# Fitting an antibody to a helix-turn-helix surface

How can an antibody cover a surface where greasy side chains lie among charged and polar ones? Leucine and methionine gain from being hidden from water, while the glutamates, glutamines and serines beside them need water or a substitute partner. Our target, a helix-turn-helix protein from Acidaminococcaceae, poses this problem across a site made of helices and loops.

Target sequence: MDILEKECRRIGLNIMFRRKELQMTQETLASLSGVSRSRISDIERGREVFKISSLMLIAEALQIDYRELLK

Starting antibody Fv: VH: QVQLVETGGGLVQPGGSLRLSCEASEITLNSYFMTWVRQAPGKGLEWVSLIYWSGNTHLSDSLKGRFTVSRDNSKNTMNLEMNSLRAGDTAVYYCARLSVGNGGSFDVWGQGTTVTVSS VL: AIQLTQSPSSLSASVGDRVTITCQATHDIGISLNWYQQKPGKAPKLLIYDASNLQTGVPSRFSGSGFGTTFTFTISSLQPEDIATYFCHQLENRTWIFGPGTKVEIK

Modelled complex:
Amino acid sequence: MDILEKECRRIGLNIMFRRKELQMTQETLASLSGVSRSRISDIERGREVFKISSLMLIAEALQIDYRELLK
Amino acid sequence: QVQLVETGGGLVQPGGSLRLSCEASEITLNSYFMTWVRQAPGKGLEWVSLIYWSGNTHLSDSLKGRFTVSRDNSKNTMNLEMNSLRAGDTAVYYCARLSVGNGGSFDVWGQGTTVTVSS
Amino acid sequence: AIQLTQSPSSLSASVGDRVTITCQATHDIGISLNWYQQKPGKAPKLLIYDASNLQTGVPSRFSGSGFGTTFTFTISSLQPEDIATYFCHQLENRTWIFGPGTKVEIK
């Protein structure tokens, strides 16, 4: 539980940081990835466990390899 | 100056095929999301396809199965293969670059190439 | 799927007039709406992105506003070179949708 929460928070921060680096809104990220805006918000806040497929779609929209978001 | 140049337009009969190319200067296409947009005479703009920086592709639902988009990184070109052409495919075809920082908008456009489908 | 409508479909105005065009979406799209100008025989040109942000090099007489389902594009003082068709544009679920366009003419 604590490890899962910590990892989801870290990955969510990596997503948010990369998105802001690209000057991309959550709405644009949602539209480009096909992941709903509410899901993007929850993922960035570390509120939920998410599928690997969602992470891969998000990474593709963020112009980055999804494995970089795991570091 | 970033420039996009479309080629390959022309006159074709219904049921025929045509291949369009978009060549870029000053940018490497595999670093960007690239798109095809068409405009029938006197009509509005219609999105055709996207190719992701990664090489993955996405086409408009109405055109999948007839059109294919691809990229040749060695030539820095994006291509649109159009098959089973119909009169309704007559349009100016533009290539454009998508800007992720500008709302997923198209910030660079080519001048277009004209496809005419008539018997 | 989302649909965009524009009103009016065409308009005629005098030089110096304030021109307003409305784009309506079928459901809430936040601020994810862009505006393009297309002069006759030319490719479209991006004017405004994310509802209200002016693209670099675009004159300040152009502006946009809106949130949710209703968006407004304004030319504060129409100039002769602004004769064009104006399109709104939205990205939804990896699909790009254009409005039908508004033709602006000088009377």
């Amino acid at each position: 539980m604590d490890i899962l929460e910590k990892e989801c928070r870290r990955i969510g921060l990596n997503i948010m940081f990369r998105r802001k680096e690209l000057q991309m809104t959550q709405e644009t990220l949602a539209s480009l990835s096909g992941v709903s805006r509410s899901r993007i918000s929850d993922i960035e806040r570390g509120r939920e466990v998410f599928k690997i497929s969602s992470l891969m779609l998000i990474a593709e929209a963020l112009q980055i390899d999804y494995r970089e978001l795991l570091k | 100056q970033v420039q996009l140049v479309e080629t390959g337009g022309g006159l074709v009969q219904p049921g025929g095929s045509l291949r369009l190319s978009c060549e870029a200067s000053e940018i490497t296409l595999n670093s960007y999301f690239m798109t095809w947009v068409r405009q029938a005479p006197g009509k509005g703009l219609e999105w055709v396809s996207l190719i992701y920086w990664s090489g993955n592709t996405h086409l408009s639902d109405s055109l999948k199965g007839r059109f294919t988009v691809s990229r040749d990184n060695s030539k820095n070109t994006m291509n649109l293969e159009m098959n089973s052409l119909r009169a309704g495919d007559t349009a100016v075809y533009y290539c454009a670059r998508l800007s992720v920082g500008n709302g997923g908008s198209f910030d660079v456009w080519g001048q277009g190439t004209t496809v005419t489908v008539s018997s | 799927a989302i649909q965009l409508t524009q009103s009016p479909s065409s308009l005629s105005a005098s030089v110096g007039d304030r021109v307003t065009i409305t784009c309506q979406a079928t459901h809430d799209i936040g601020i994810s709406l862009n505006w393009y100008q297309q002069k006759p025989g030319k490719a479209p040109k991006l004017l405004i992105y994310d509802a209200s942000n002016l693209q670099t090099g675009v004159p300040s007489r152009f502006s946009g506003s809106g949130f949710g389902t209703t968006f407004t594009f304004t030319i504060s003082s129409l100039q002769p070179e602004d004769i064009a068709t104006y399109f709104c544009h939205q990205l939804e679920n990896r699909t790009w949708i254009f409005g039908p366009g508004t033709k602006v003419e000088i009377k």

Every structure and outcome here reflects a computer prediction of the interface, with nothing measured at the bench. Residues are numbered sequentially along each chain, without an antibody numbering scheme, and binder residues are marked heavy or light. Each design is made from, and compared with, the best one so far, called the template.

## 1. Light Ser32Gly + Leu91Ile

With light Ser32Gly + Leu91Ile, the modelled interface is essentially unchanged. Light Ser32, in CDR-L1, only grazes target Glu27, and glycine makes no lasting contact. In CDR-L3, isoleucine keeps the backbone hydrogen bond and packing that light Leu91 has with target Ser31, but loses target Leu32. The hydrogen bond from heavy Tyr52 to that leucine's backbone also disappears. These losses seem tolerable, but the starting design remains the template.

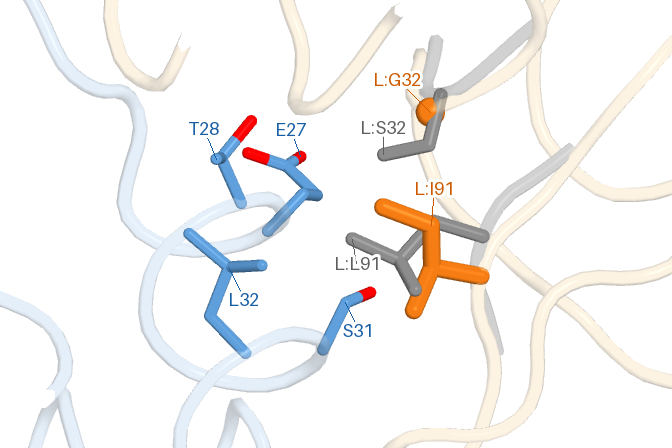
Light Ser32Gly + Leu91Ile near target Glu27, Thr28, Ser31 and Leu32, with old side chains gray, new ones orange and target residues blue. The close-ups each come from a single predicted structure, whose polar contacts are dashed; a bond that most other predictions lack is treated as absent in the text.

## 2. Light Trp96Asp

The modelled interface deteriorates with light Trp96Asp. The CDR-L3 tryptophan rests against target Leu32, whereas the mutant cannot be placed reliably. A small, charged carboxylate is probably a poor replacement for a broad ring covering a hydrocarbon side chain. Tryptophan stays.

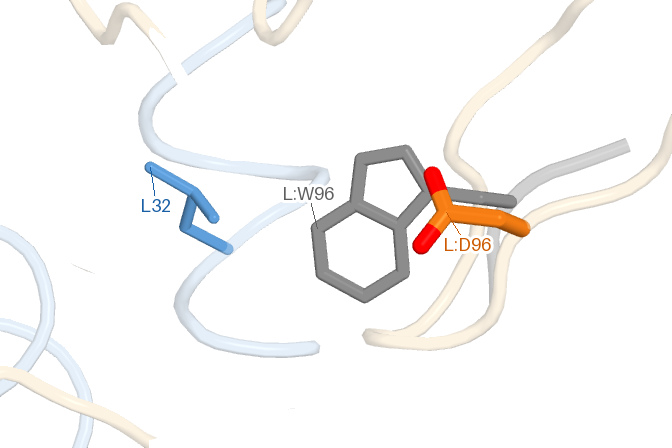
Light Trp96Asp beside target Leu32.

## 3. Heavy Leu98Asp + Gly104Tyr

Heavy Leu98Asp + Gly104Tyr makes the modelled interface deteriorate sharply. In the template's CDR-H3, Leu98 meets target Leu32 and Gly104 brushes target Thr28. The mutant has no dependable pose. Charge beside the target leucine, crowding by tyrosine or loss of glycine's flexibility could each be responsible. Neither mutation is kept.

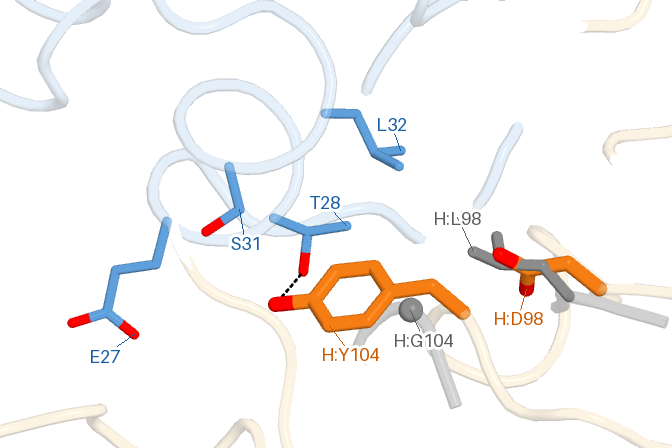
Heavy Leu98Asp + Gly104Tyr with target Glu27, Thr28, Ser31 and Leu32.

## 4. Heavy Trp53Leu

After heavy Trp53Leu, the modelled interface deteriorates greatly, so the template stands. This CDR-H2 tryptophan hydrogen-bonds to the backbone of target Glu60 and lies against target Gln63 and Ile64. With leucine, the antibody's placement is too uncertain to assign contacts. Hydrophobic character alone apparently does not satisfy this position.

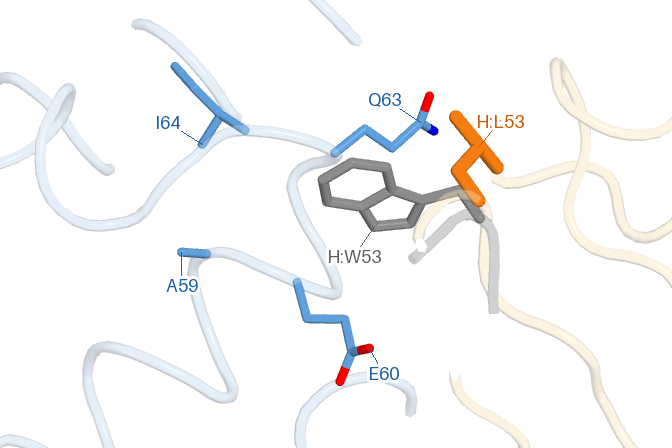
Heavy Trp53Leu with target Ala59, Glu60, Gln63 and Ile64.

## 5. Heavy Trp53Pro + light Gly30Arg

With heavy Trp53Pro + light Gly30Arg, the modelled interface improves. Proline retains only the tryptophan's contact with target Gln63. In CDR-L1, where glycine has no regular partner, arginine packs against target Glu27 and forms a salt bridge with it, despite approaching positively charged target Arg37. Meanwhile, target Leu32 gains heavy Phe33 as a partner and loses heavy Val100 and light Leu91.

Proline may constrain its loop usefully, and the new charge pair may offset lost contacts, but their contributions cannot be separated. Both mutations enter the template.

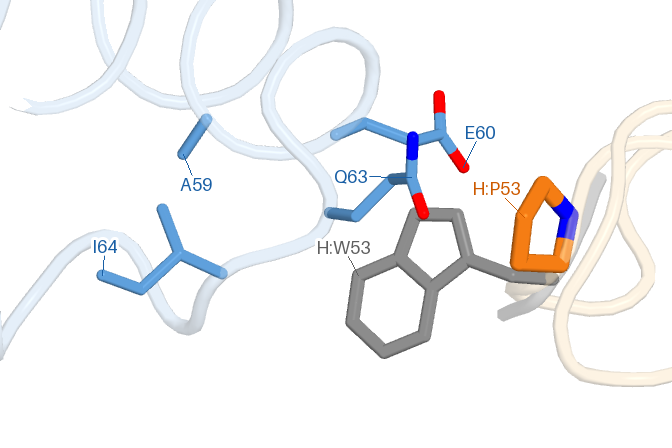
Heavy Trp53Pro with target Ala59, Glu60, Gln63 and Ile64.

## 6. Heavy Gly101Lys

Heavy Gly101Lys leaves the modelled interface about level. The CDR-H3 glycine skims target Leu22 and Gln23, while the longer lysine settles against that glutamine. The added contact brings no clear benefit to this template, which keeps glycine.

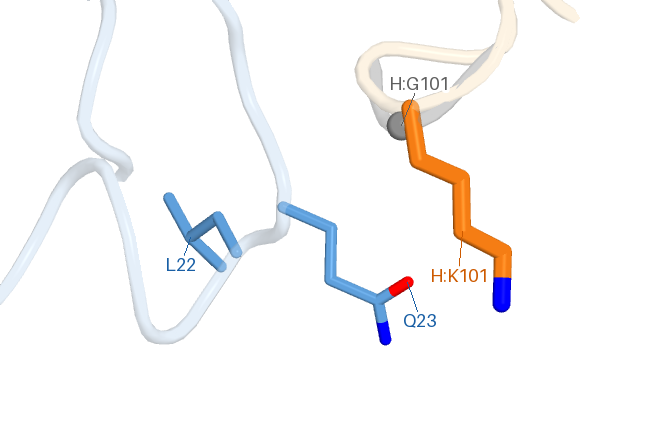
Heavy Gly101Lys beside target Leu22 and Gln23.

## 7. Heavy Leu29Ile

The modelled interface holds steady with heavy Leu29Ile. Neither isomer makes a consistent target contact from this CDR-H1 position, which probably explains the indifference. Leucine stays.

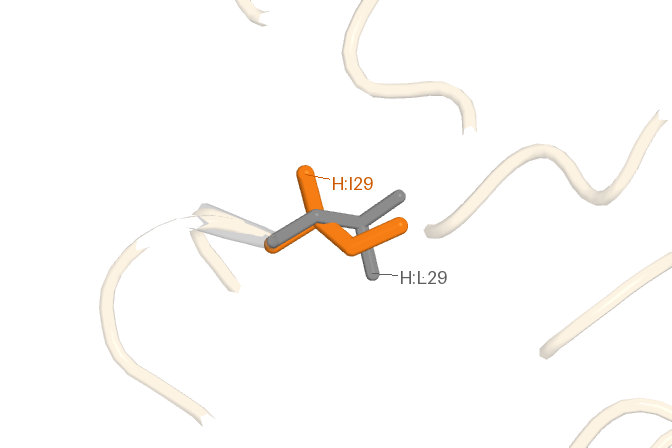
Heavy Leu29Ile, with no target residue near enough to draw.

## 8. Heavy Phe33Ile

Heavy Phe33Ile improves the modelled interface and joins the template. The CDR-H1 phenylalanine spans target Leu32, Ala61 and Gln63. Isoleucine contacts just the glutamine, adding a hydrogen bond from its own backbone.

Elsewhere, heavy Val100 gains target Leu22 and Gln63, and light Leu91 recovers target Leu32. Heavy Tyr52 loses its bond to the target Leu32 backbone, and heavy Asn56 stops packing against target Glu60. The smaller side chain may let the surrounding loops settle differently.

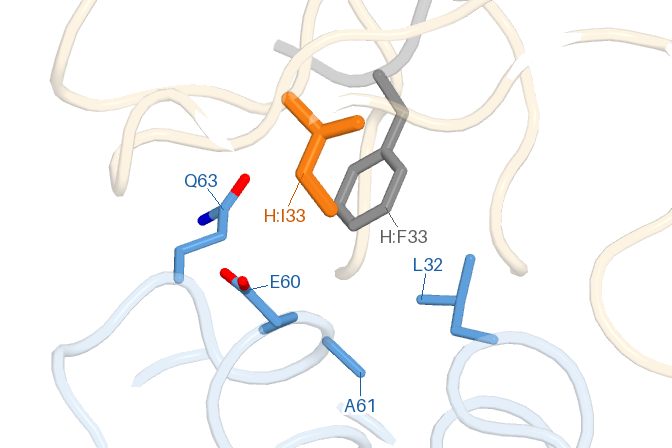
Heavy Phe33Ile with target Leu32, Glu60, Ala61 and Gln63.

## 9. Heavy Gly104Phe + light Leu91Val

With heavy Gly104Phe + light Leu91Val, the modelled interface deteriorates severely, and both are dropped. In the template, the glycine lightly touches target Thr28 and the leucine covers target Ser31 and Leu32. No trustworthy pose emerges for the mutant. As in design 3, an aromatic ring at heavy 104 may not fit, although valine's shorter reach could also matter.

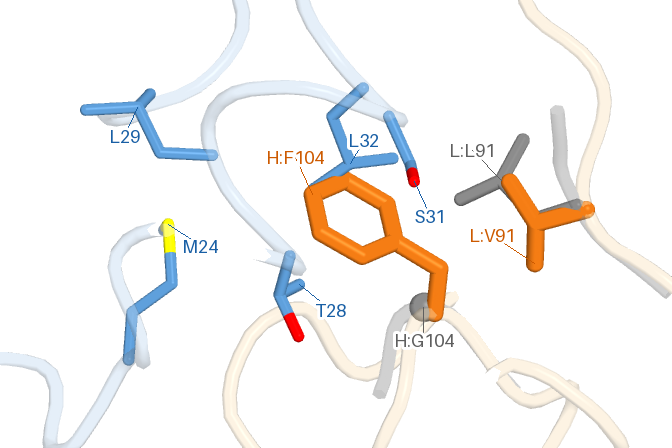
Heavy Gly104Phe + light Leu91Val laid onto the template's pose, near target Met24, Thr28, Leu29, Ser31 and Leu32.

## 10. Light Arg30Lys

Light Arg30Lys makes little difference to the modelled interface. Lysine only grazes target Glu27, giving up the salt bridge but also the close approach to target Arg37. Lost attraction and relieved repulsion may cancel, so the bridge itself seems dispensable. The template retains arginine.

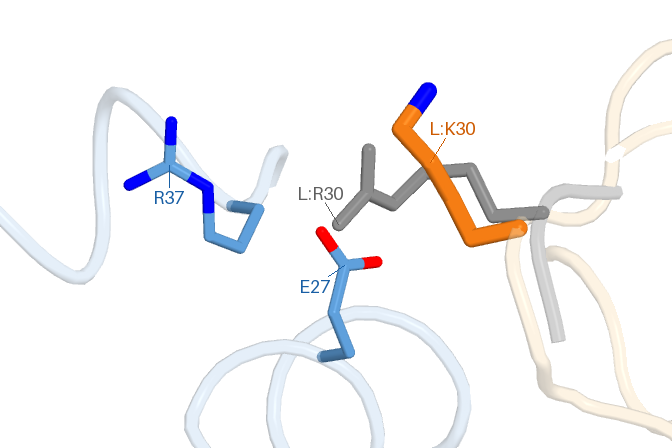
Light Arg30Lys with target Glu27 and Arg37.

## 11. Heavy Ile33Asn

The modelled interface deteriorates with heavy Ile33Asn, and isoleucine stays. Both residues pack against target Gln63 and bond to it through their backbone, so the contacts do not explain the difference. Perhaps asparagine's amide costs more to remove from water.

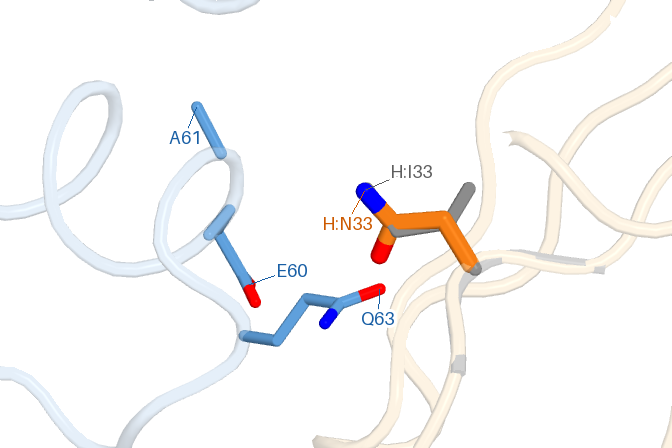
Heavy Ile33Asn with target Glu60, Ala61 and Gln63.

## 12. Heavy Pro53Ala + light Arg94Lys

Heavy Pro53Ala + light Arg94Lys causes the modelled interface to deteriorate. Alanine loses proline's contact with target Gln63. In CDR-L3, lysine preserves the backbone-to-backbone hydrogen bond with target Ser31 and the packing against target Leu32 and Ser33, but misses target Gly34. Heavy Asn56 regains packing with target Glu60. Either loss of coverage could account for the result, and neither mutation is retained.

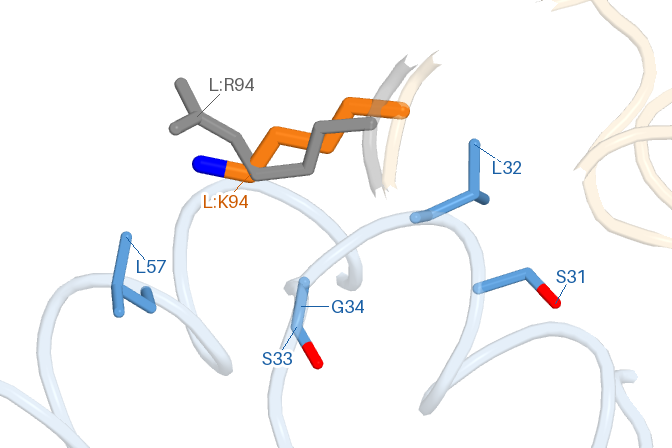
Light Arg94Lys with target Ser31, Leu32, Ser33, Gly34 and Leu57.

## 13. Heavy Gly101Lys

On the current template, heavy Gly101Lys improves the modelled interface and is carried forward. As in design 6, faint contacts with target Leu22 and Gln23 give way to packing against the glutamine, so local contacts cannot explain the different outcome. The two templates differ only by heavy Phe33Ile, which also alters the contacts of neighboring heavy Val100. That change may position CDR-H3 to benefit from lysine.

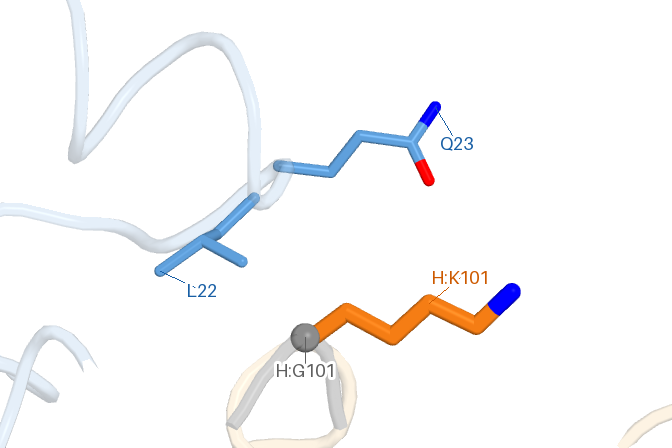
Heavy Gly101Lys beside target Leu22 and Gln23.

## 14. Heavy Ile33Phe + light Arg30Asp

With heavy Ile33Phe + light Arg30Asp, the modelled interface deteriorates markedly, and the template stands. Phenylalanine recovers target Leu32 and Ala61 but lacks the backbone bond to target Gln63. Heavy Tyr52 regains its hydrogen bond, while light Leu91 loses target Leu32 and light Arg94 loses target Gly34 and Leu57.

Aspartate touches target Arg37, but puts negative charge beside target Glu27 in place of the salt bridge. That repulsion plausibly compounds the reversal of design 8, though neither mutation is tested alone here.

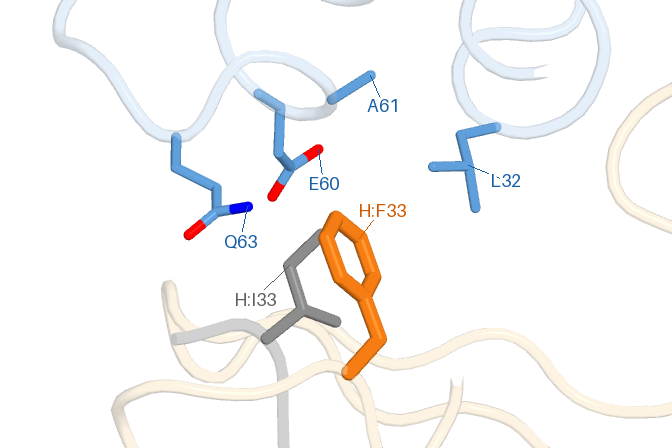
Heavy Ile33Phe with target Leu32, Glu60, Ala61 and Gln63.

## 15. Light Ser32Asp

The modelled interface deteriorates steeply with light Ser32Asp, so serine stays. Serine brushes target Glu27 and Ser31, whereas aspartate forms a salt bridge with target Arg9 in a different pose. An acid near target Glu27 may disfavor the original arrangement. A new salt bridge must be judged along with the pose that produces it.

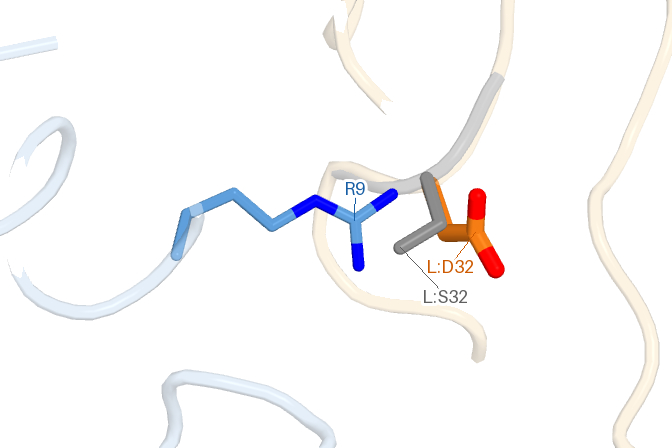
Light Ser32Asp near target Arg9, with the template laid onto the mutant's pose.

## 16. Heavy Ser31Lys

After heavy Ser31Lys, the modelled interface is much the same. Both residues make only glancing contact with target Gln63 from CDR-H1, suggesting that the added charge finds no useful partner. The mutation is not adopted.

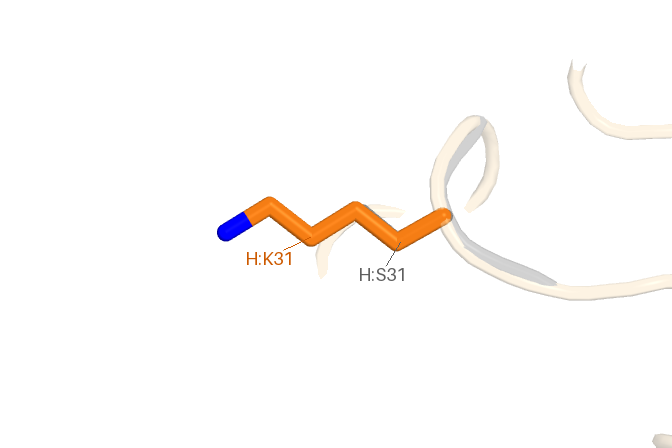
Heavy Ser31Lys, with no target residue close enough to show.

## What the target asks of a binder

Design 13 is the best overall, carrying heavy Phe33Ile + Trp53Pro + Gly101Lys and light Gly30Arg. Its modelled interface improves greatly on the start, although confidence in that interface is moderate.

Final sequence: VH: QVQLVETGGGLVQPGGSLRLSCEASEITLNSYIMTWVRQAPGKGLEWVSLIYPSGNTHLSDSLKGRFTVSRDNSKNTMNLEMNSLRAGDTAVYYCARLSVKNGGSFDVWGQGTTVTVSS VL: AIQLTQSPSSLSASVGDRVTITCQATHDIRISLNWYQQKPGKAPKLLIYDASNLQTGVPSRFSGSGFGTTFTFTISSLQPEDIATYFCHQLENRTWIFGPGTKVEIK

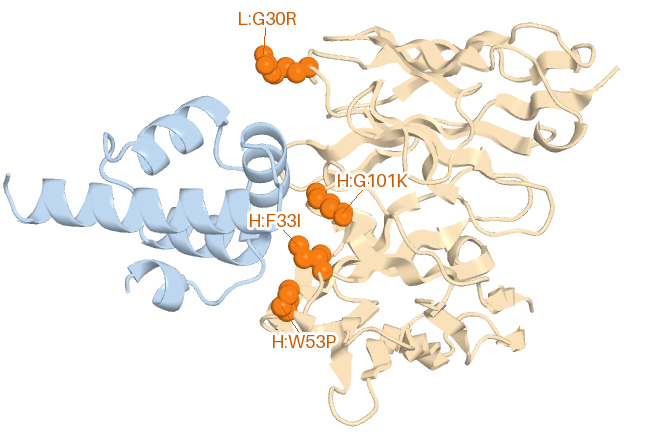
The final complex, with the target pale blue, the binder pale orange and side chains that differ from the start as orange spheres.

The predictions favor nonpolar cover for target Leu32, supplied by heavy Leu98 and Val100 and light Leu91 and Trp96. Hydrogen bonds flank this patch: the backbones of light Leu91 and Arg94 engage target Ser31, while the small polar heavy Ser54 and Asn56 engage target Glu60, against which heavy Tyr52 rests.

Beside target Gln63, they prefer isoleucine to phenylalanine or asparagine at heavy 33. With that isoleucine present, they favor lysine at heavy 101, reaching target Gln23. Proline at heavy 53 and arginine at light 30 are supported as a pair, and lysine serves about as well as that arginine near target Glu27.

The predictions discourage aspartate at light 32 or 96 and leucine at heavy 53. Aspartate at heavy 98 or light 30 and aromatic rings at heavy 104 also look unfavorable, though that evidence comes only from paired mutations.